Target, a GCN5-related N-acetyltransferase from Bacillales: MDSLNHSANIRIAINEHGDQGKGYGTEALVLMLGYGFGICNLHRIELNVFDFNEKAIRCYEKVGFQREGVQRDALFYNHQYHDSILMSMLQHEYRDRYVKQAES

Starting antibody Fv, where VH is called HC and VL is called LC: VH: QVQLQQSGAELVKPGASVKLSCKASGYTFTNFPTYWVKQRPGQGLEWIGEIYNKDDVTNFNEKFKSKATLTVDKSSSTAYMQLSSLTSEDSAVYYCTRGGPVSYWGQGTLVTVSA VL: DIQMTQSPASLSVSVGETVTITCRASENIGDLLAWYQQKQGKSPQLLVYAASLLADGVPSRFSGSGSGTQYSLKINSLQSEDFGSYYCQHDDATTSTFGGGTKLEIK

What does the antibody face on this target? The site is mostly helical and rich in positive charge: K22, K55, R58, K62, R97 and K100 all lie within it. E27, E61 and E93 add negative charge, while V30, L31, V63 and Y98 offer greasier surface. Every structure here is a computer model, and every verdict on binding is a prediction scored from such models, not a measurement. Residues are numbered sequentially along each chain, so the numbers may differ from standard antibody schemes.

How does the starting antibody meet this surface? Acids answer much of the positive charge. HC E50 and LC D91 form salt bridges with K62, HC D55 with R58, and LC D92 with K22. HC Y52 lies across R58 and K62, with HC P33 and Y35 also against K62. HC F32 covers R97, and HC P101 touches K62 and V63. On the light chain, D31, A50, S52 and L53 gather around T26 and E27, Y49 meets Y98, and A93 sits by K55 and R58.

Each round below tests two mutations together on the incumbent, the best design so far.

## HC Y52E + LC N28D

What happens when HC Y52, in CDR-H2, becomes glutamate and LC N28, in CDR-L1, becomes aspartate?

Predicted affinity is lower, and the starting design remains the incumbent. Y52 loses its broad contact with R58 and K62; E52 gains a salt bridge with R58, but D55 loses its own. HC P33 and Y35 also come away from K62. LC N28 has only slight contact with Q20 and K22, and D28 has none. The new acid probably just replaces one charge pair with another, at the cost of an aromatic ring.

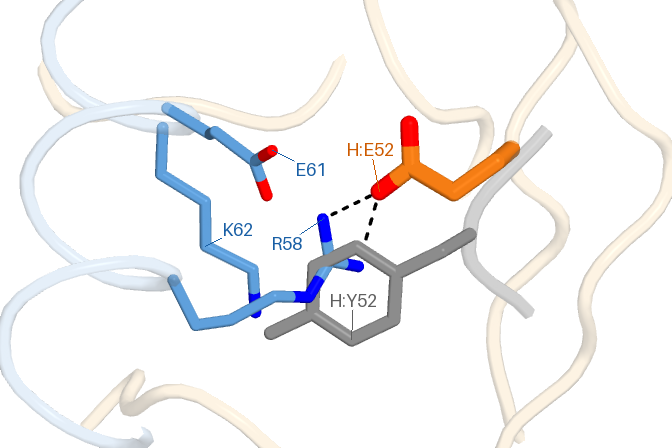
HC Y52E beside target residues R58, E61 and K62, with the old side chain gray, the new one orange and the target blue. The close-ups each come from a single predicted structure, whose polar contacts are dashed; some don't hold up in repeat predictions, and the text doesn't count them.

## HC Y52D + LC A93M

What if HC Y52 becomes the shorter acid aspartate, while LC A93, in CDR-L3, becomes methionine?

This pair ranks far lower than the incumbent, which stays. Y52 had covered R58 and K62, and A93 had rested against K55 and R58. The model does not place the new interface reliably, so the replacement contacts cannot be read. Aspartate is too small to replace tyrosine's surface, and methionine is much bulkier than alanine; either could contribute.

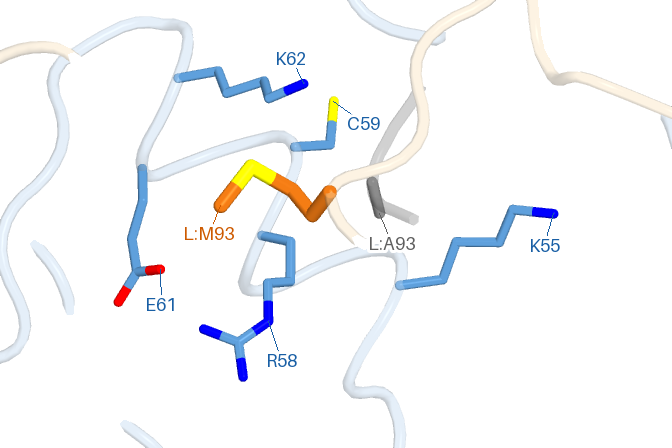
LC A93M beside target residues K55, R58, C59, E61 and K62.

## HC Y52D + HC D55W

And if Y52D is combined instead with D55W, so that both mutations fall in CDR-H2?

The pair is computed to be strongly unfavorable, and the incumbent is unchanged. The starting residues offer an aromatic surface to R58 and K62 and a salt bridge to R58. Again the modelled interface is too uncertain to show what replaces them. One plausible cost is that tryptophan, though large and aromatic, cannot supply the negative charge that D55 holds toward R58.

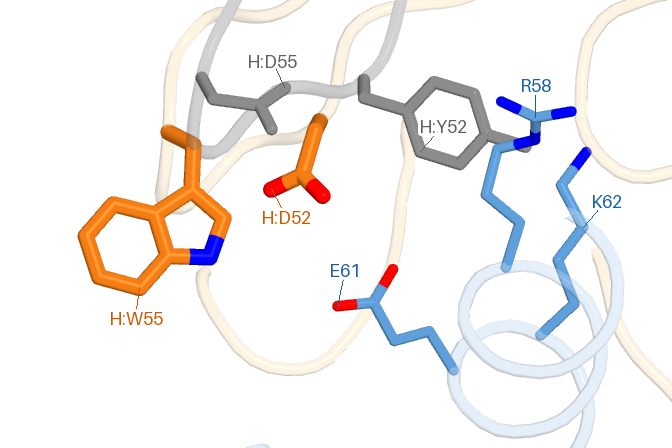
HC Y52D and HC D55W beside target residues R58, E61 and K62.

## HC P101L + LC L32N

What does leucine do in place of HC P101, in CDR-H3, when LC L32, in CDR-L1, becomes asparagine?

The double mutant ranks higher and becomes the new incumbent. P101 had touched K62 and V63. L101 reaches T26, V63 and Y98, and its backbone hydrogen-bonds with the backbone of K62. On the light chain, L32 gives up its contact with K22, and N32 only grazes T26. Leucine's larger greasy side chain likely suits V63 and Y98, though the round does not separate the two mutations.

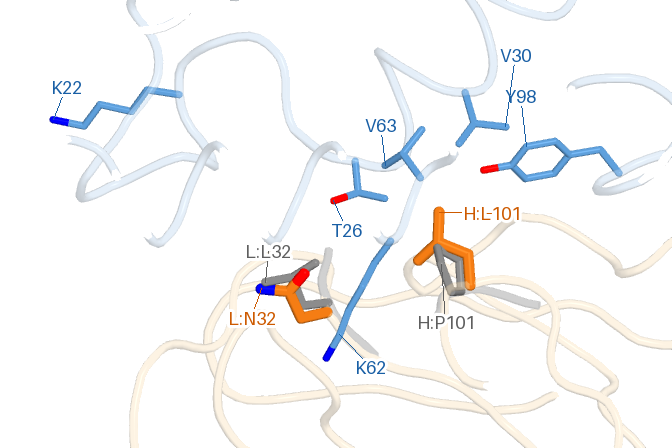
HC P101L and LC L32N beside target residues K22, T26, V30, K62, V63 and Y98.

## HC F32L + HC G100S

Can HC F32, in CDR-H1, become leucine while HC G100, in CDR-H3, becomes serine?

By the model, this version is far less likely to bind, so the incumbent stands. L32 still rests on R97, as F32 did, and V102 now joins it there. G100's slight contact with K62 disappears. Nearby, L101 loses its backbone bond with K62 and its contact with Y98, and LC A93 leaves R58. Leucine offers arginine neither an aromatic face nor a polar group, which may matter, but G100S could equally be responsible.

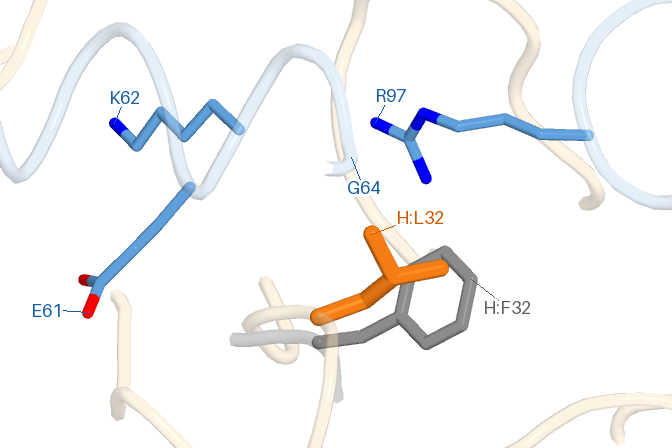
HC F32L beside target residues E61, K62, G64 and R97.

## HC D55S + LC D31G

What follows when two aspartates go at once, HC D55 to serine and LC D31, in CDR-L1, to glycine?

Predicted affinity falls a long way, and the incumbent is kept. S55 has no lasting target contact where D55 made a salt bridge with R58. G31 loses the side-chain hydrogen bonds to the backbone of T26 and E27, although it also removes a negative charge close to E27. LC N32 gains a hydrogen bond to T26, while HC Y35 and L101 lose contacts with K62. The missing charge opposite R58 is a likely part of the cost.

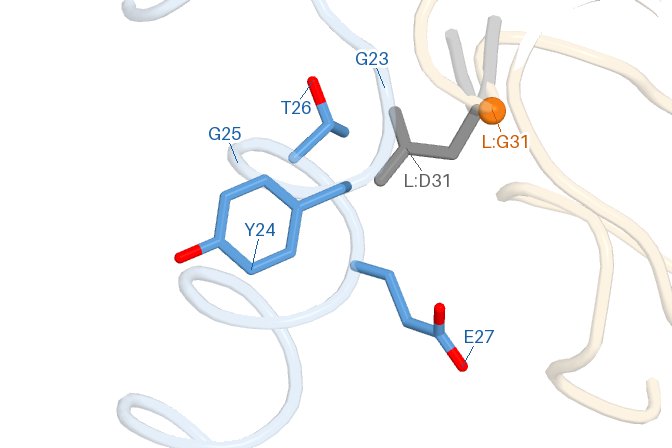
LC D31G beside target residues G23, Y24, G25, T26 and E27.

## HC F32Q + LC D31N

What if HC F32 turns polar, as glutamine, and LC D31 keeps its shape but loses its charge, as asparagine?

The change is predicted to be harmless, ranking about level with the incumbent, which remains. Q32 replaces F32's contact with R97 by a hydrogen bond to it. LC N31 keeps only a light touch on E27, without D31's bonds to the backbone there. HC N31 gains a hydrogen bond to Q66, while LC A50 and L53 each lose a contact. Less repulsion near E27 may help offset the lost bonds.

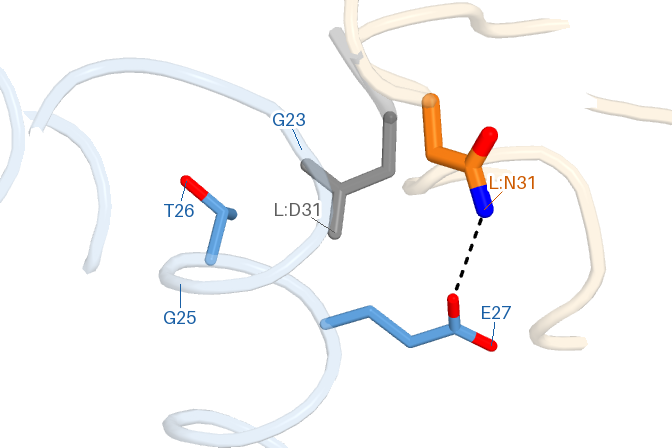
LC D31N beside target residues G23, G25, T26 and E27.

## HC Y52N + HC L101H

How do asparagine at HC 52 and histidine at HC 101 fare together?

They rank lower, leaving the incumbent in place. N52 has only slight contact with R58 and E61, whereas Y52 covered R58 and K62. H101 still meets T26 and V63 and adds side-chain contact with K62, but it loses Y98 and the backbone bond with K62. Asparagine's small, non-aromatic side chain is a plausible weakness; the histidine's share is unknown.

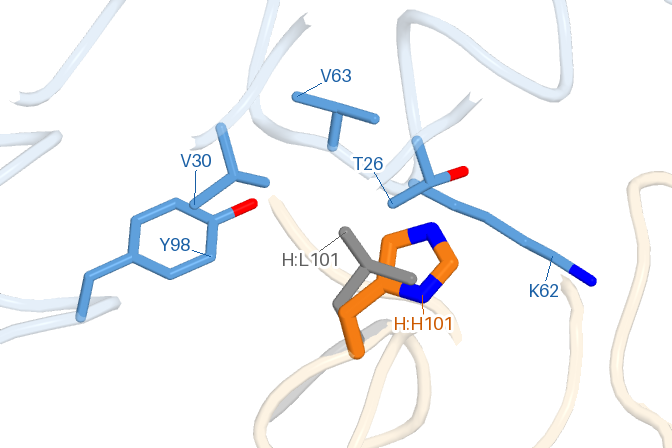
HC L101H beside target residues T26, V30, K62, V63 and Y98.

## HC Y52L + HC L101I

Would greasy side chains at both positions, leucine at HC 52 and isoleucine at HC 101, do any better?

The pair is computed to be strongly unfavorable, and the incumbent does not change. L52 has only a glancing contact with R58. I101 keeps all of L101's side-chain contacts, with T26, V63 and Y98, but loses the backbone bond with K62. HC E50 shifts its salt bridge from K62 to R58, and HC P33 and Y35 leave K62. Losing the tyrosine's aromatic, polar side chain is the likelier problem, though not a proven one.

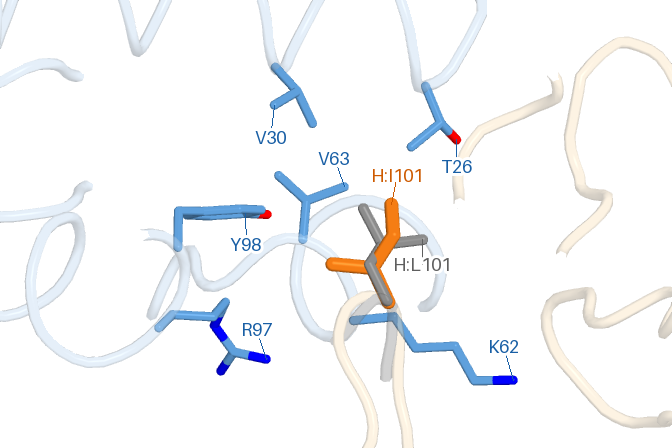
HC L101I beside target residues T26, V30, K62, V63, R97 and Y98.

## HC D55P + LC Y49L

What happens if HC D55 becomes proline and LC Y49, a framework residue, becomes leucine?

This design ranks far lower, and the incumbent holds. P55 makes no lasting contact, so the salt bridge with R58 is gone. LC Y49 had rested against V30 and Y98; L49 keeps only a trace of the Y98 contact. HC P33, Y35 and L101 all lose contacts with K62. Proline cannot replace the negative charge, which may explain some of the drop, but the loss at LC 49 cannot be separated from it.

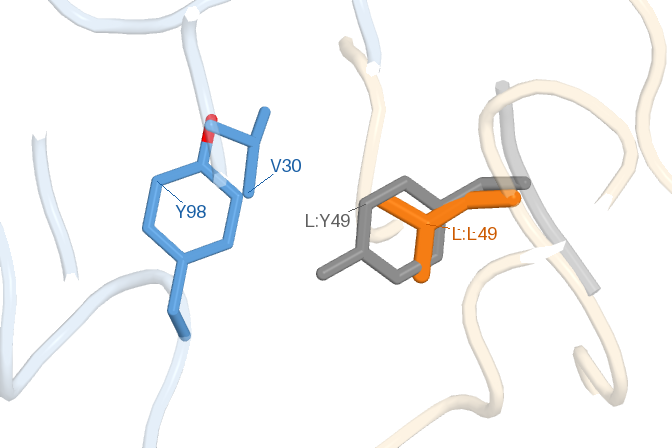
LC Y49L beside target residues V30 and Y98.

## HC N31I + LC A93V

Is there room for branched, greasy side chains at HC N31, in CDR-H1, and at LC A93?

Predicted affinity is lower, so the incumbent stays. I31 still lies against Q66, but the backbone hydrogen bond to R97 is lost. V93 keeps K55 and R58 and adds C59. Elsewhere HC Y35 loses K62, HC L101 loses V63 and LC A50 loses T26. Valine's extra bulk may disturb its neighbors, but the contacts do not settle which mutation matters.

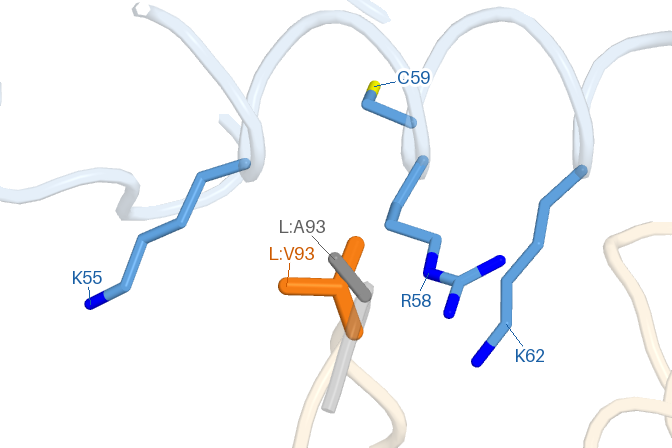
LC A93V beside target residues K55, R58, C59 and K62.

## HC F32Y + HC V57T

What do two added hydroxyl groups do, with tyrosine at HC 32 and threonine at HC 57, in CDR-H2?

They are predicted to be harmless but no improvement, and the incumbent remains. Y32 rests on R97 just as F32 does. V57 only brushed R58, whereas T57 hydrogen-bonds to it. Against that, L101 loses its backbone bond with K62. The gain and the loss may roughly cancel.

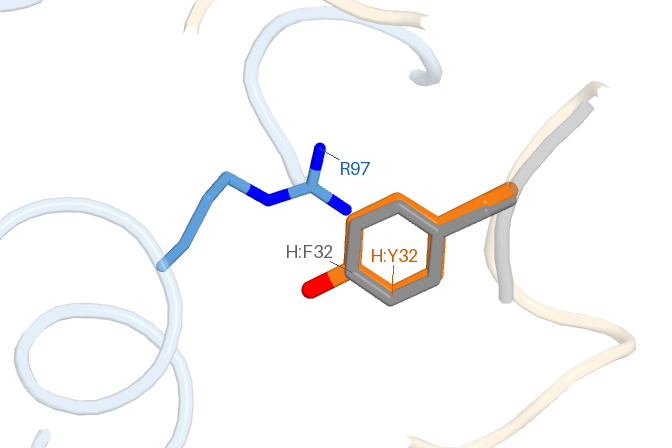
HC F32Y beside target residue R97.

## HC F32Y + HC V102I

Does F32Y fare differently when HC V102, in CDR-H3, becomes isoleucine?

The design is computed to be neutral, about equal to the incumbent, which is retained. Y32 again covers R97, and I102 meets Y98 as V102 did. The backbone bond between L101 and K62 is lost here too. Both replacements closely resemble the originals, which fits the small effect.

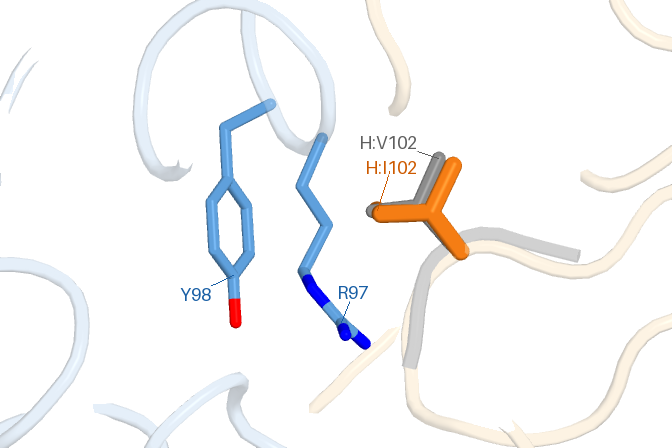
HC V102I beside target residues R97 and Y98.

## HC P33F + HC V57D

What if HC P33, in CDR-H1, becomes phenylalanine while HC V57 becomes aspartate?

The pair is predicted to be helpful: it ranks higher and becomes the new incumbent. P33 touched only K62, but F33 spreads over R58, E61 and K62. D57 forms a salt bridge with R58, where V57 had little contact. HC E50 now bridges R58 as well as K62, and HC Y52 moves from those two residues to E61. An added acid beside arginine and a larger aromatic surface both make sense here, but their shares are unknown.

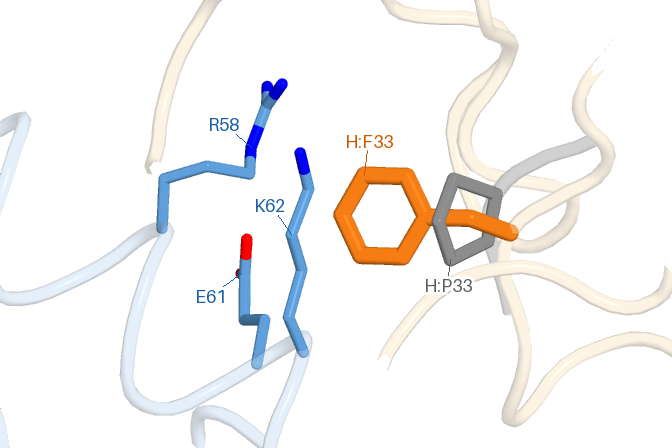
HC P33F beside target residues R58, E61 and K62.

## HC Y52K + HC G100T

With Y52 now against E61, what do lysine there and threonine at HC 100 do?

By the model, this version is far less likely to bind, and the incumbent stays. K52 does form a salt bridge with E61, but it also sits near the like-charged R67. T100 makes only slight contacts, much as G100 did. L101 loses its backbone bonds with K62 and R97, and HC K54 leaves Q66. A further positive charge probably suits this basic surface poorly, though G100T may also do harm.

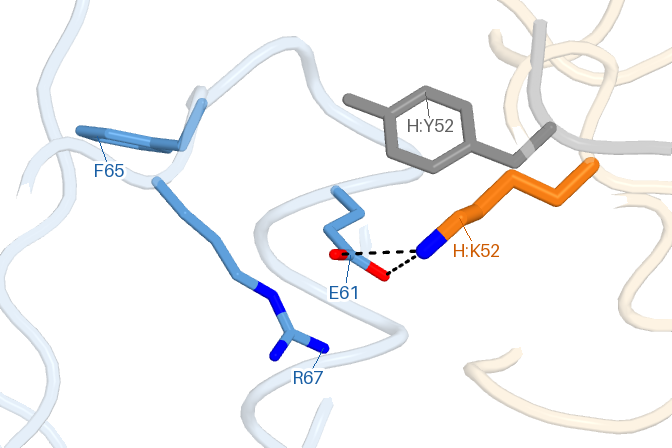
HC Y52K beside target residues E61, F65 and R67.

## HC V102A + LC L53I

Can HC V102 shrink to alanine while LC L53, in CDR-L2, becomes isoleucine?

Yes, with no clear change in predicted affinity; the incumbent is kept. A102 still touches Y98 and also meets R97. I53 keeps L53's contacts with E27, V30 and L31. Isoleucine is about as large and greasy as leucine, which probably explains why that contact survives.

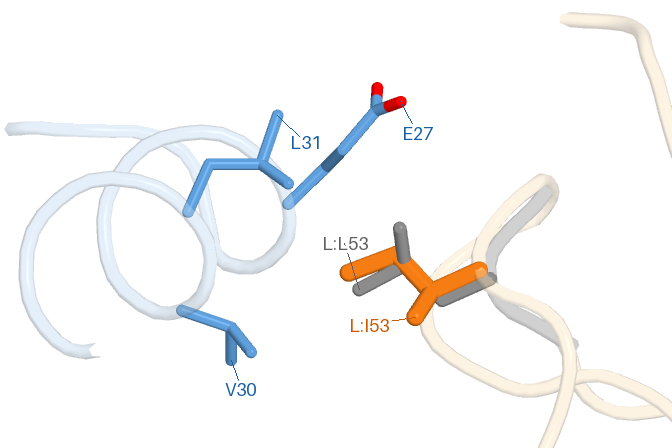
LC L53I beside target residues E27, V30 and L31.

## LC N32S + LC D92E

What if LC N32 becomes serine and LC D92, in CDR-L3, becomes glutamate?

The result is a near tie, and the incumbent remains. N32 hydrogen-bonds to T26, while S32 only skims it. D92's backbone bond to K62 is lost, and E92 has slight contact with C59. Both swaps preserve the type of side chain, polar or acidic, and these contacts may contribute little to the predicted ranking.

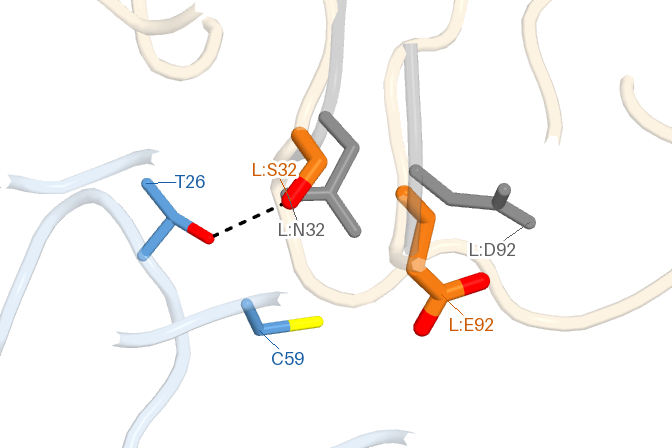
LC D92E and LC N32S beside target residues T26 and C59.

## HC Y52F + LC Y49R

What happens when HC Y52 loses only its hydroxyl, as phenylalanine, and LC Y49 becomes arginine?

The combination is computed to be unfavorable, and the incumbent stands. F52 stays against E61. R49 gives up Y98 for a salt bridge with E27. HC L101 loses V63 and its backbone bond with K62, and HC K54 loses Q66. The arginine exchanges an aromatic contact for a charged one and adds positive charge to a basic site, which may not pay, but the lost hydroxyl could also matter.

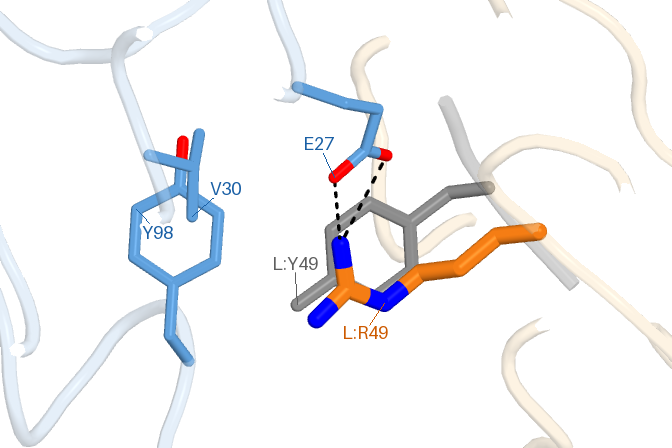
LC Y49R beside target residues E27, V30 and Y98.

## The final design

Which design finishes best? It is the incumbent carrying HC P33F, V57D and P101L with LC L32N, and its predicted affinity is higher than that of the starting antibody.

Final antibody Fv, HC then LC: VH: QVQLQQSGAELVKPGASVKLSCKASGYTFTNFFTYWVKQRPGQGLEWIGEIYNKDDDTNFNEKFKSKATLTVDKSSSTAYMQLSSLTSEDSAVYYCTRGGLVSYWGQGTLVTVSA VL: DIQMTQSPASLSVSVGETVTITCRASENIGDNLAWYQQKQGKSPQLLVYAASLLADGVPSRFSGSGSGTQYSLKINSLQSEDFGSYYCQHDDATTSTFGGGTKLEIK

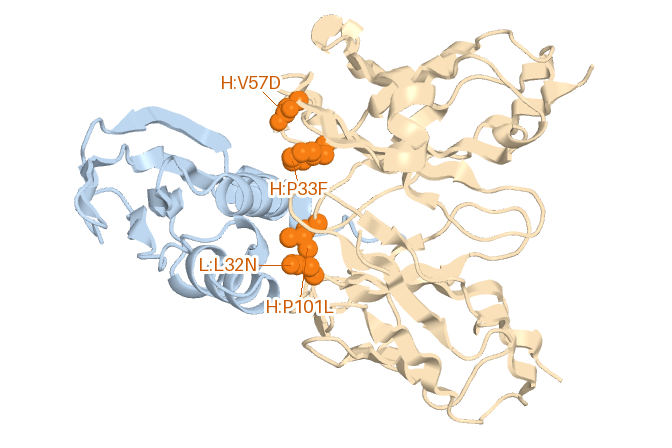
The whole final complex, with the target pale blue, the binder pale orange and the side chains that differ from the start as orange spheres.

## What this target wants

Which positions carry the interface? The predictions favor acids facing the basic patch of R58 and K62. Replacing HC D55 with serine, proline or tryptophan ranks far lower each time, always alongside another mutation. D57 arrives in a winning pair, whereas threonine there is neutral in its own pair. HC E50 and LC D91 also bridge this patch, but neither is tested.

Where do aromatic side chains belong? Tyrosine is favored at HC 52: acids, asparagine, leucine, lysine and even phenylalanine all appear in lower-ranked pairs. Phenylalanine at HC 33 comes with a gain. LC Y49 is best kept for now, since leucine and arginine both appear in losing pairs, though each has a suspect partner. At HC 32, facing R97, tyrosine and glutamine are tolerated; leucine is doubtful.

What suits the greasier patch of V63 and Y98? Leucine at HC 101 is the best choice seen, though histidine and isoleucine are tested only beside changes at HC 52. HC 102 is forgiving, accepting isoleucine or alanine, and LC 53 accepts isoleucine.

What should a designer avoid? The predictions advise against removing acids near R58, adding positive charge at HC 52 or LC 49, and, more tentatively, enlarging HC G100 or LC A93. LC D31 tolerates asparagine, but glycine there appears only in a poor pair. Because every round combines two mutations, testing them singly would be the best way to sharpen these lessons.